# Minibinder design against a Bacteroidota DUF4833 domain-containing protein

Target, a DUF4833 domain-containing protein from Bacteroidota: MIRTVLFFLVFLALRATPGQAQSTAATDVPALPNGRPAHYKTPPKTKNRLFFIQRNLNQNTIVYDAKLNADGSFQSDPIDAYWLRYGSTGERKELTWLQRTFAYGYNAKRDKKNGSYWVTLTAWDGRKIHLHKDSSGKPVATLTIDGKYARLDYIWVYADNSGTWPKVFHVDLHGTDMLTGRPVFERIKN

Starting minibinder: SQMEAHFNATTPDEAREILRVIQGFEPDDPVGKKILSKITDKEIMAFLPTLKKIARAKEEAKKQ

Backbone model:
Amino acid sequence: MIRTVLFFLVFLALRATPGQAQSTAATDVPALPNGRPAHYKTPPKTKNRLFFIQRNLNQNTIVYDAKLNADGSFQSDPIDAYWLRYGSTGERKELTWLQRTFAYGYNAKRDKKNGSYWVTLTAWDGRKIHLHKDSSGKPVATLTIDGKYARLDYIWVYADNSGTWPKVFHVDLHGTDMLTGRPVFERIKN
Amino acid sequence: SQMEAHFNATTPDEAREILRVIQGFEPDDPVGKKILSKITDKEIMAFLPTLKKIARAKEEAKKQ
Repeated sequence: MIRTVLFFLVFLALRATPGQAQSTAATDVPALPNGRPAHYKTPPKTKNRLFFIQRNLNQNTIVYDAKLNADGSFQSDPIDAYWLRYGSTGERKELTWLQRTFAYGYNAKRDKKNGSYWVTLTAWDGRKIHLHKDSSGKPVATLTIDGKYARLDYIWVYADNSGTWPKVFHVDLHGTDMLTGRPVFERIKN
Repeated sequence: SQMEAHFNATTPDEAREILRVIQGFEPDDPVGKKILSKITDKEIMAFLPTLKKIARAKEEAKKQ
């Protein structure tokens, strides 16, 4: 009982539950219930856009951009995470200390040999995200999605608000297979 | 600590405001208002010790 409340407050210590899902339509993104609705705005791509997070209970969107030096190397604090306030005027707003610390910040550990970073999100540390450059020198955030080496494009969080506390039912990882360029998708259920 | 003092809210409405900020709801968002109003005063005040514990852990990690 108390531990269920902690999951909502810490926002998403979700464990991946890799099930042997029904194999049908694994290569297509199936029309699963409670995915991201078409009316949610997709943030425009910026030069260094990595990914964004959207949630069914709030149209305010968190975006994550790489921070590069003039020479193309990552800055020591390598991600610029901020709001786009689509629940209001759509403007950029900085994360507060509370939001960074308890929800939408990250931890990044430098891989000195490669000039890259291993990143975990504050709200979700179930998978490490590799912040590095692709073959064209563009910053990219990669992780395993549905067993595939993928660029992370966005995360969709679905929470049910029928009870007293909102309960996160699932998190959808949306990405692009780094080898084939095809869409990849994984639903992580609580 | 100074970080823990952030969570010394004395009223349930102050505690709701902390949760609103963490979740990123606009103050006038009707979905956010409904969610926060459904949480009882006892439940919202019980949430603060958990935040204080997390804050202590983060401060200890910084000293490393």

All structures and binding outcomes described here were computed, not measured in an assay.

## 1. Phe25 to Tyr, Val31 to Ala, Leu51 to Ala, Lys58 to Gln

Binder loop residue Phe25 lay against target Leu57 and Asn58, and Val31 (helix 3) grazed that leucine. In helix 4, Leu51 met target Phe102 and Lys58 hydrogen-bonded to the target's Thr101 backbone.

Our model suggested that these edits greatly hindered recognition of the target. The binder shifted, losing backbone hydrogen bonds to target Tyr104 and Asn58. No single edit could be blamed.

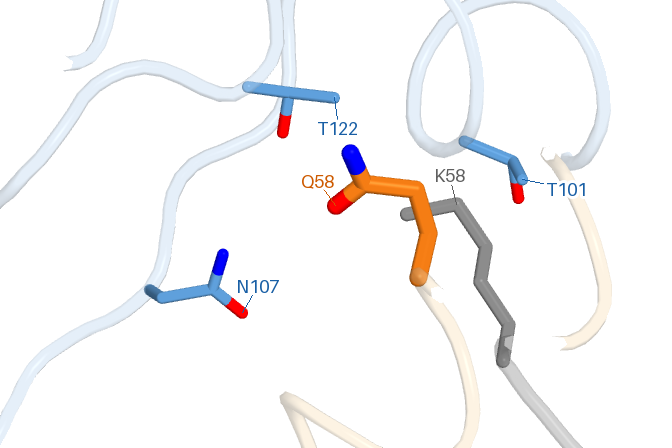
Lys58 to Gln near target Thr101, Asn107 and Thr122, with the old side chain gray, the new one orange and target residues blue. Dashes in these pictures mark polar contacts in a single prediction; the discussion ignores those that don't recur across predictions.

## 2. Ile22 to Lys

Ile22, in binder helix 2, rested on target Leu98 and Phe102.

In this mutant, the predicted interaction was severely weakened, and no reliable binding arrangement emerged. Burying a charge against these nonpolar residues was probably too costly.

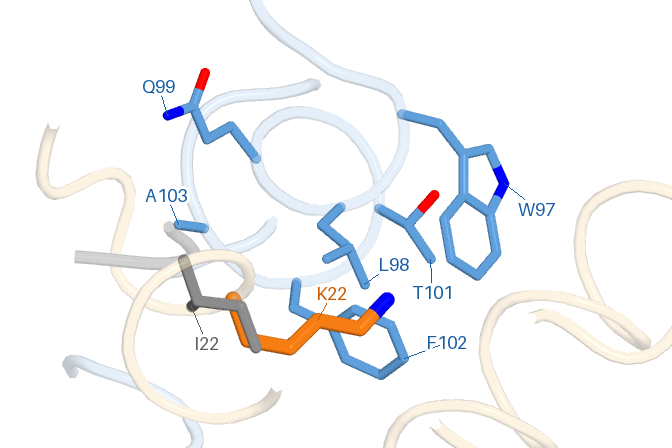
Ile22 to Lys, overlaid on the earlier pose, near target Leu98 and Phe102.

## 3. Gln23 to Leu

Gln23, in binder helix 2, touched target Phe11, while its backbone hydrogen-bonded to target Arg55 and Tyr104.

In simulations, the mutant was predicted to bind more favorably than the starting design, and it became the current lead. Leu23 kept both backbone bonds but showed no new packing. Leucine may have suited the aromatic surroundings better than a polar amide.

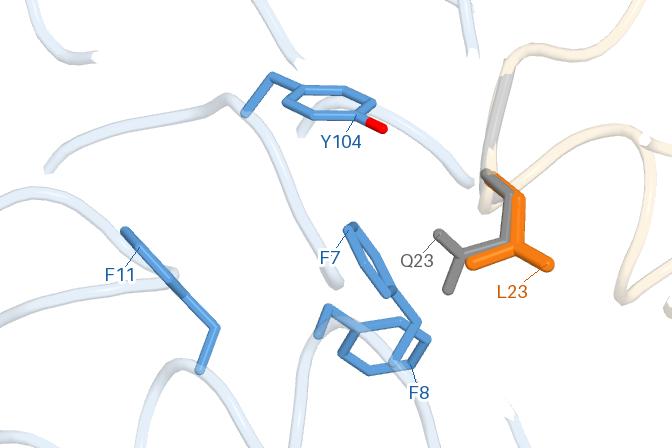
Gln23 to Leu near target Phe7, Phe8, Phe11 and Tyr104.

## 4. His6 to Lys, Ile22 to Val, Glu26 to Ala, Glu43 to Arg

Binder His6 (helix 1) contacted target Trp97 and Leu98, and Ile22 sat against target Phe8, Leu98 and Phe102. Loop residue Glu26 bonded to target Asn60 and formed a salt bridge with target Arg85. Glu43 (helix 4) brushed target Trp165.

These edits were expected to lower affinity sharply, and the model could not place the binder with confidence. Removing the salt bridge or shrinking Ile22 may have contributed, but neither was tested alone.

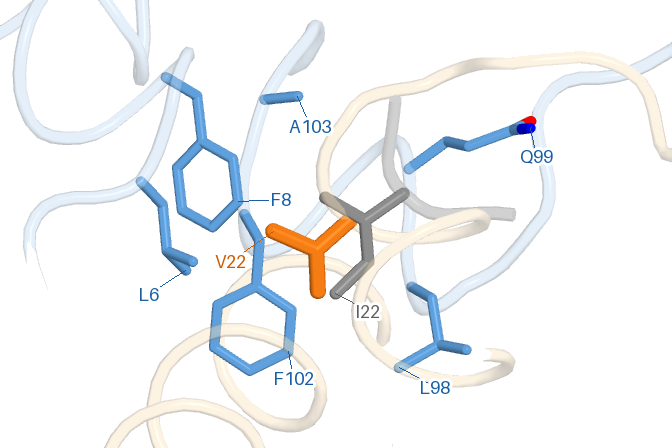
Ile22 to Val, overlaid on the earlier pose, near target Phe8, Leu98 and Phe102.

## 5. Phe7 to Leu

Phe7, in binder helix 1, leaned on target Trp97 and Phe102.

Our model suggested that the edit enhanced recognition, and this mutant became the current lead. Leu7 retained only the contact with target Phe102. A smaller side chain may have fitted more easily, though the contacts did not explain the gain.

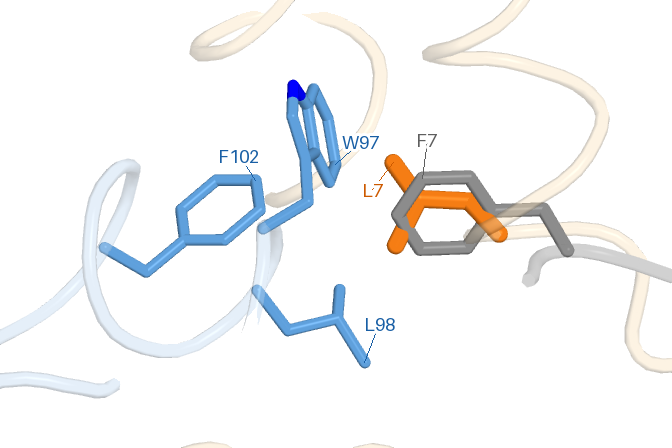
Phe7 to Leu near target Trp97, Leu98 and Phe102.

## 6. Val31 to Lys

Binder Val31 lightly touched target Leu57 and Asn161.

The modelled interaction was weakened in this mutant, even though Lys31 packed against target Leu57 and hydrogen-bonded to the target's Asn56 backbone. That bond may not have repaid the cost of drawing a charge out of water.

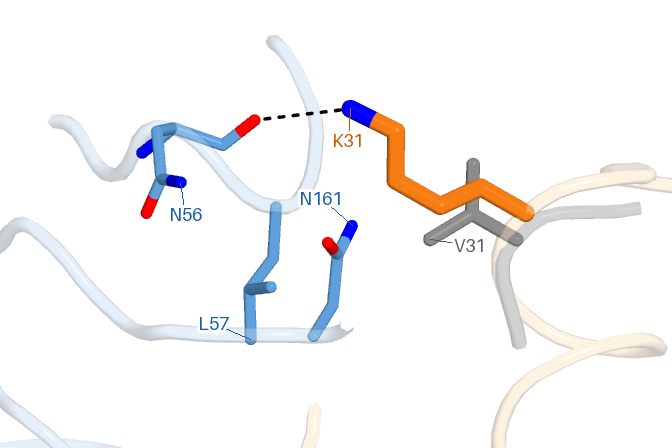
Val31 to Lys near target Asn56, Leu57 and Asn161.

## 7. Glu43 to Asp

Binder Glu43 made only glancing contact with target Thr164 and Trp165.

In simulations, the mutant was predicted to bind about as favorably as the current lead, which was retained. Asp43 skimmed target Met1 and Trp165, so shortening this peripheral acid apparently cost little.

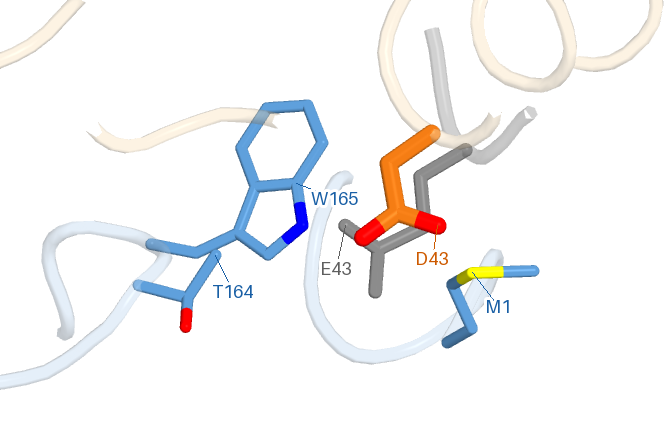
Glu43 to Asp near target Met1, Thr164 and Trp165.

## 8. Val21 to Glu

Val21, in binder helix 2, lay against target Thr96, Leu98 and Gln99, with a backbone hydrogen bond to the glutamine.

The edit was expected to leave affinity intact and was not adopted. Glu21 kept those contacts and added a hydrogen bond to target Thr96, perhaps just offsetting the partial burial of its charge.

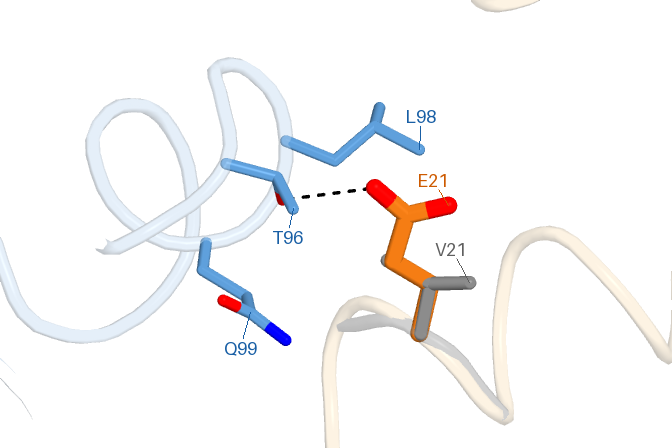
Val21 to Glu near target Thr96, Leu98 and Gln99.

## 9. Lys58 to Gln

In the current lead, binder Lys58 rested on target Thr101.

Our model suggested that the edit had little effect on recognition, and it was not kept. Gln58 only grazed target Thr101 and Thr122, while binder Ala55 reached target Phe102. The positive charge seemed dispensable.

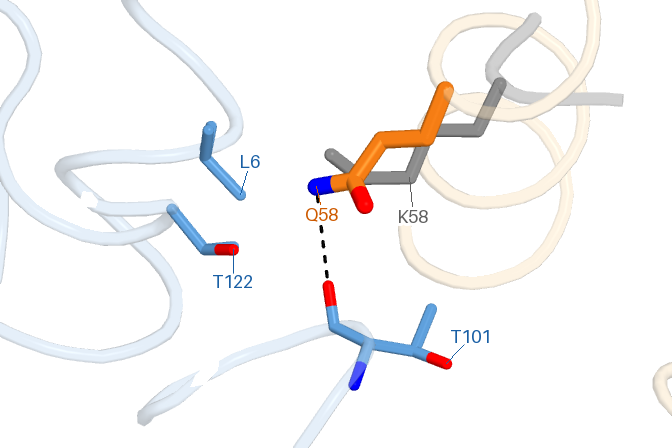
Lys58 to Gln near target Leu6, Thr101 and Thr122.

## 10. Val31 to Leu

Binder Val31 sat at the fringe of target Leu57 and Asn161.

The predicted interaction was preserved in this mutant, and the current lead stood. Leu31 packed against target Leu57 without clear benefit. Given the lysine result, this position seemed to accept extra bulk more readily than positive charge.

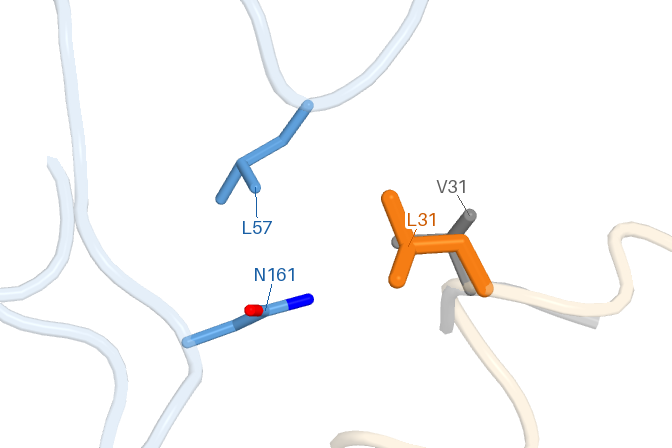
Val31 to Leu near target Leu57 and Asn161.

## 11. Asp29 to Asn

Asp29, in the loop after binder helix 2, made faint contact with target Asn58.

In simulations, the mutant was predicted to bind far less favorably than the current lead and had no dependable pose. So small a contact did not explain this. The aspartate may have stabilized the binder's own loop or the start of helix 3.

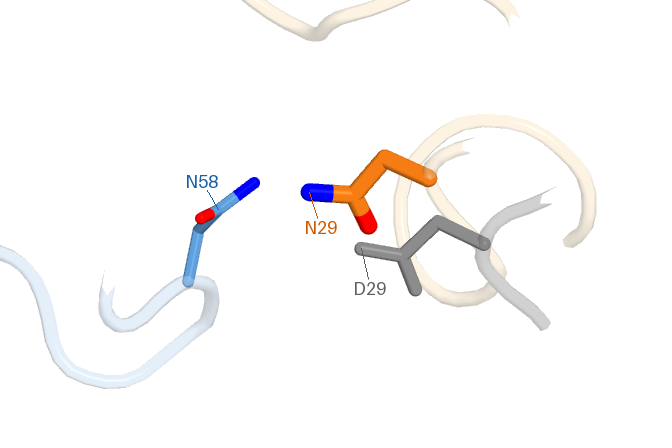
Asp29 to Asn, overlaid on the earlier pose, near target Asn58.

## 12. His6 to Met, Val21 to Gln, Ile22 to Leu, Phe47 to Val

Binder His6, Val21 and Ile22 surrounded the target surface formed by Thr96, Trp97, Leu98, Gln99 and Phe102. Binder Phe47 (helix 4) brushed target Phe7.

These edits were expected to lower affinity substantially. Met6 contacted target Phe102 instead of Trp97 and Leu98, and binder Leu7 lost that phenylalanine. Gln21 and Leu22 still met target Leu98, and Val47 touched target Val5. The repacking may have been unfavorable, but no edit was isolated.

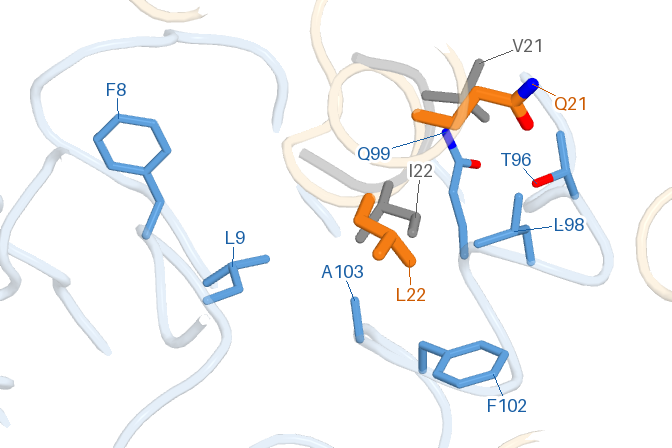
Ile22 to Leu and Val21 to Gln near target Thr96, Leu98, Gln99 and Phe102.

## 13. Met3 to Lys

Met3, in binder helix 1, lay on target Trp97.

Our model suggested that the edit strongly hindered recognition. Lys3 still touched the tryptophan, but binder His6 no longer did. The harm may have come from disturbing this neighbor rather than from lysine meeting the ring.

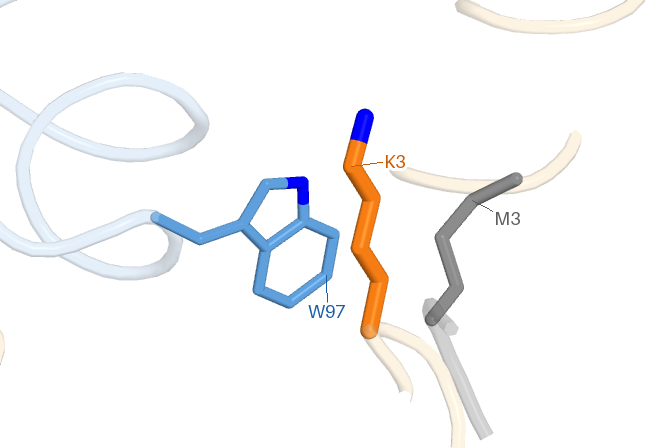
Met3 to Lys beside target Trp97.

## 14. Met3 to Ser, Phe25 to Tyr, Phe47 to Leu, Leu51 to Gln

Binder Met3 contacted target Trp97, and Phe25 met target Leu57 and Asn58. Binder Phe47 grazed target Phe7, and Leu51 sat against target Phe102.

In this mutant, the predicted interaction was drastically weakened, leaving no trustworthy pose. Making several nonpolar contacts more polar was a plausible cause, though the edits could not be separated.

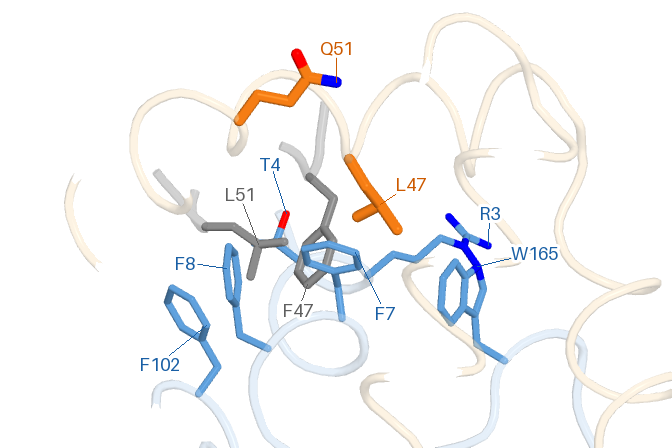
Phe47 to Leu and Leu51 to Gln near target Phe7, Phe8, Phe102 and Trp165.

## 15. Met3 to Lys, His6 to Leu, Val21 to Glu, Pro49 to Lys

Binder Met3 and His6 shared target Trp97, with His6 also on target Leu98. Binder Val21 met target Thr96, Leu98 and Gln99, while Pro49 (helix 4) had no lasting target contact.

In simulations, the mutant was predicted to bind more favorably than the current lead, which it replaced. Lys3 stayed on target Trp97, and Leu6 spanned target Trp97 and Phe102, the latter no longer touched by binder Leu7. Glu21 hydrogen-bonded to target Thr96 and Gln99, binder Gln2 gained bonds to target Thr96 and the Trp97 backbone, and Lys49 stayed clear of the target.

Alone, Lys3 had been harmful and Glu21 neutral, so context evidently mattered. Leu6 may have supplied packing that made Lys3 tolerable, but no edit could be credited individually.

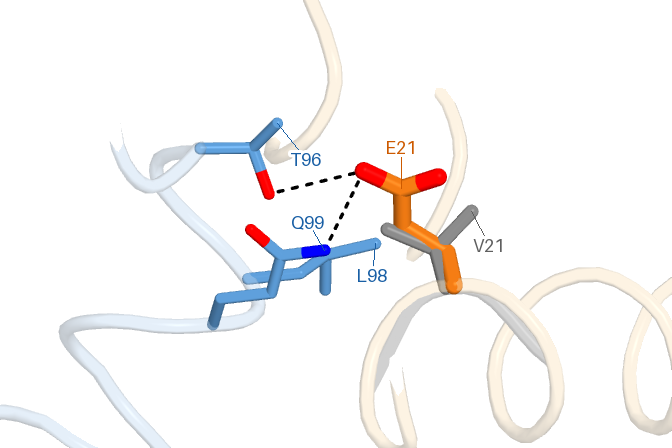
Val21 to Glu near target Thr96, Leu98 and Gln99.

## 16. Glu21 to Asp, Lys38 to Arg, Ile39 to Met, Ile54 to Leu

Binder Glu21 bonded to target Thr96 and Gln99, and Lys38 (helix 3) to the target's Asn161 backbone. Loop residue Ile39 shared a backbone hydrogen bond with target Thr164 and touched target Trp165 and Pro166. Ile54 (helix 4) met target Leu6 and Phe102.

These edits were expected to leave affinity essentially unchanged and were not carried forward. Asp21 and Leu54 kept their partners, Arg38 added a bond to the target's Gly163 backbone, and Met39 retained only target Trp165. Gains and losses may have balanced.

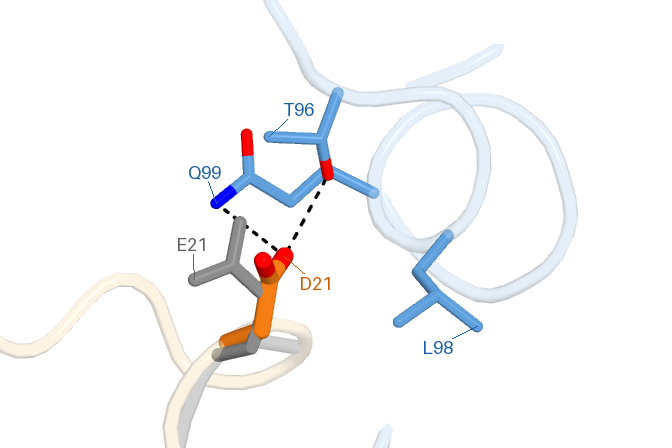
Glu21 to Asp near target Thr96, Leu98 and Gln99.

## 17. Phe47 to Met

Binder Phe47 now lay against target Val5 and Trp165.

Our model suggested that the edit made little difference to recognition, and the current lead stayed. Met47 kept the tryptophan contact, although binder Ile22 and Leu23 lost their backbone bonds to target Tyr104. An aromatic ring seemed unnecessary here.

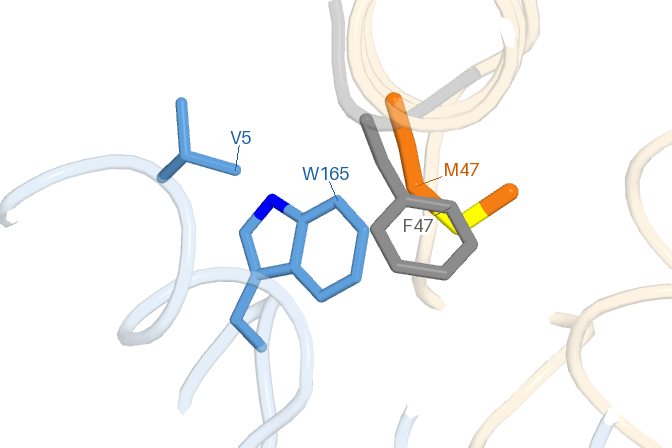
Phe47 to Met near target Val5 and Trp165.

## The best design

Mutant 15 was the best overall, with a confidently modelled interface and far better predicted binding than the starting design. It carried Met3 to Lys, His6 to Leu, Phe7 to Leu, Val21 to Glu, Gln23 to Leu and Pro49 to Lys.

Final sequence: SQKEALLNATTPDEAREILREILGFEPDDPVGKKILSKITDKEIMAFLKTLKKIARAKEEAKKQ

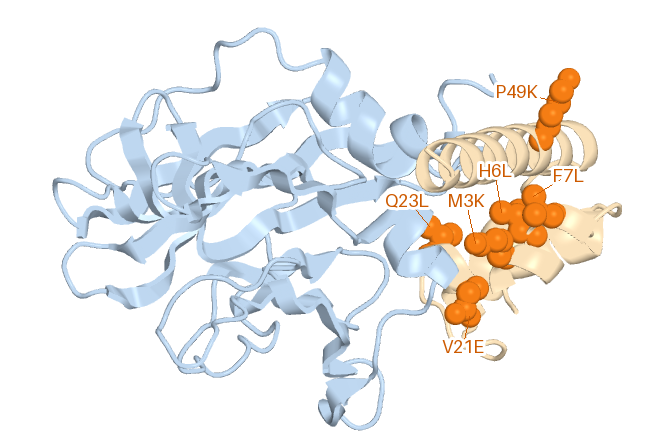
The whole final complex, with the target pale blue, the binder pale orange and side chains that differ from the start as orange spheres.

## What this target wants

The predictions favored nonpolar side chains against the target's Trp97, Leu98 and Phe102 helix, supplied by binder Leu6, Ile18, Ile22, Leu51 and Ile54. Leucine was also preferred at binder positions 7 and 23. Binder Leu19, Ile39, Ile44 and Phe47 covered a second patch at target Trp165, where methionine served about as well at position 47.

Polar contacts framed this core. Binder Gln2 and Glu21 bonded to target Thr96, the backbone of binder residues 21 to 24 engaged target Gln99, Tyr104, Arg55 and Asn58, and binder Glu26 paired with target Arg85. Binder positions 21, 43 and 58 tolerated alternative polar residues.

The predictions argued against lysine at binder positions 22 and 31, asparagine in place of Asp29, and lysine at position 3 without accompanying edits. An added hydrogen bond alone was no assurance of better predicted binding.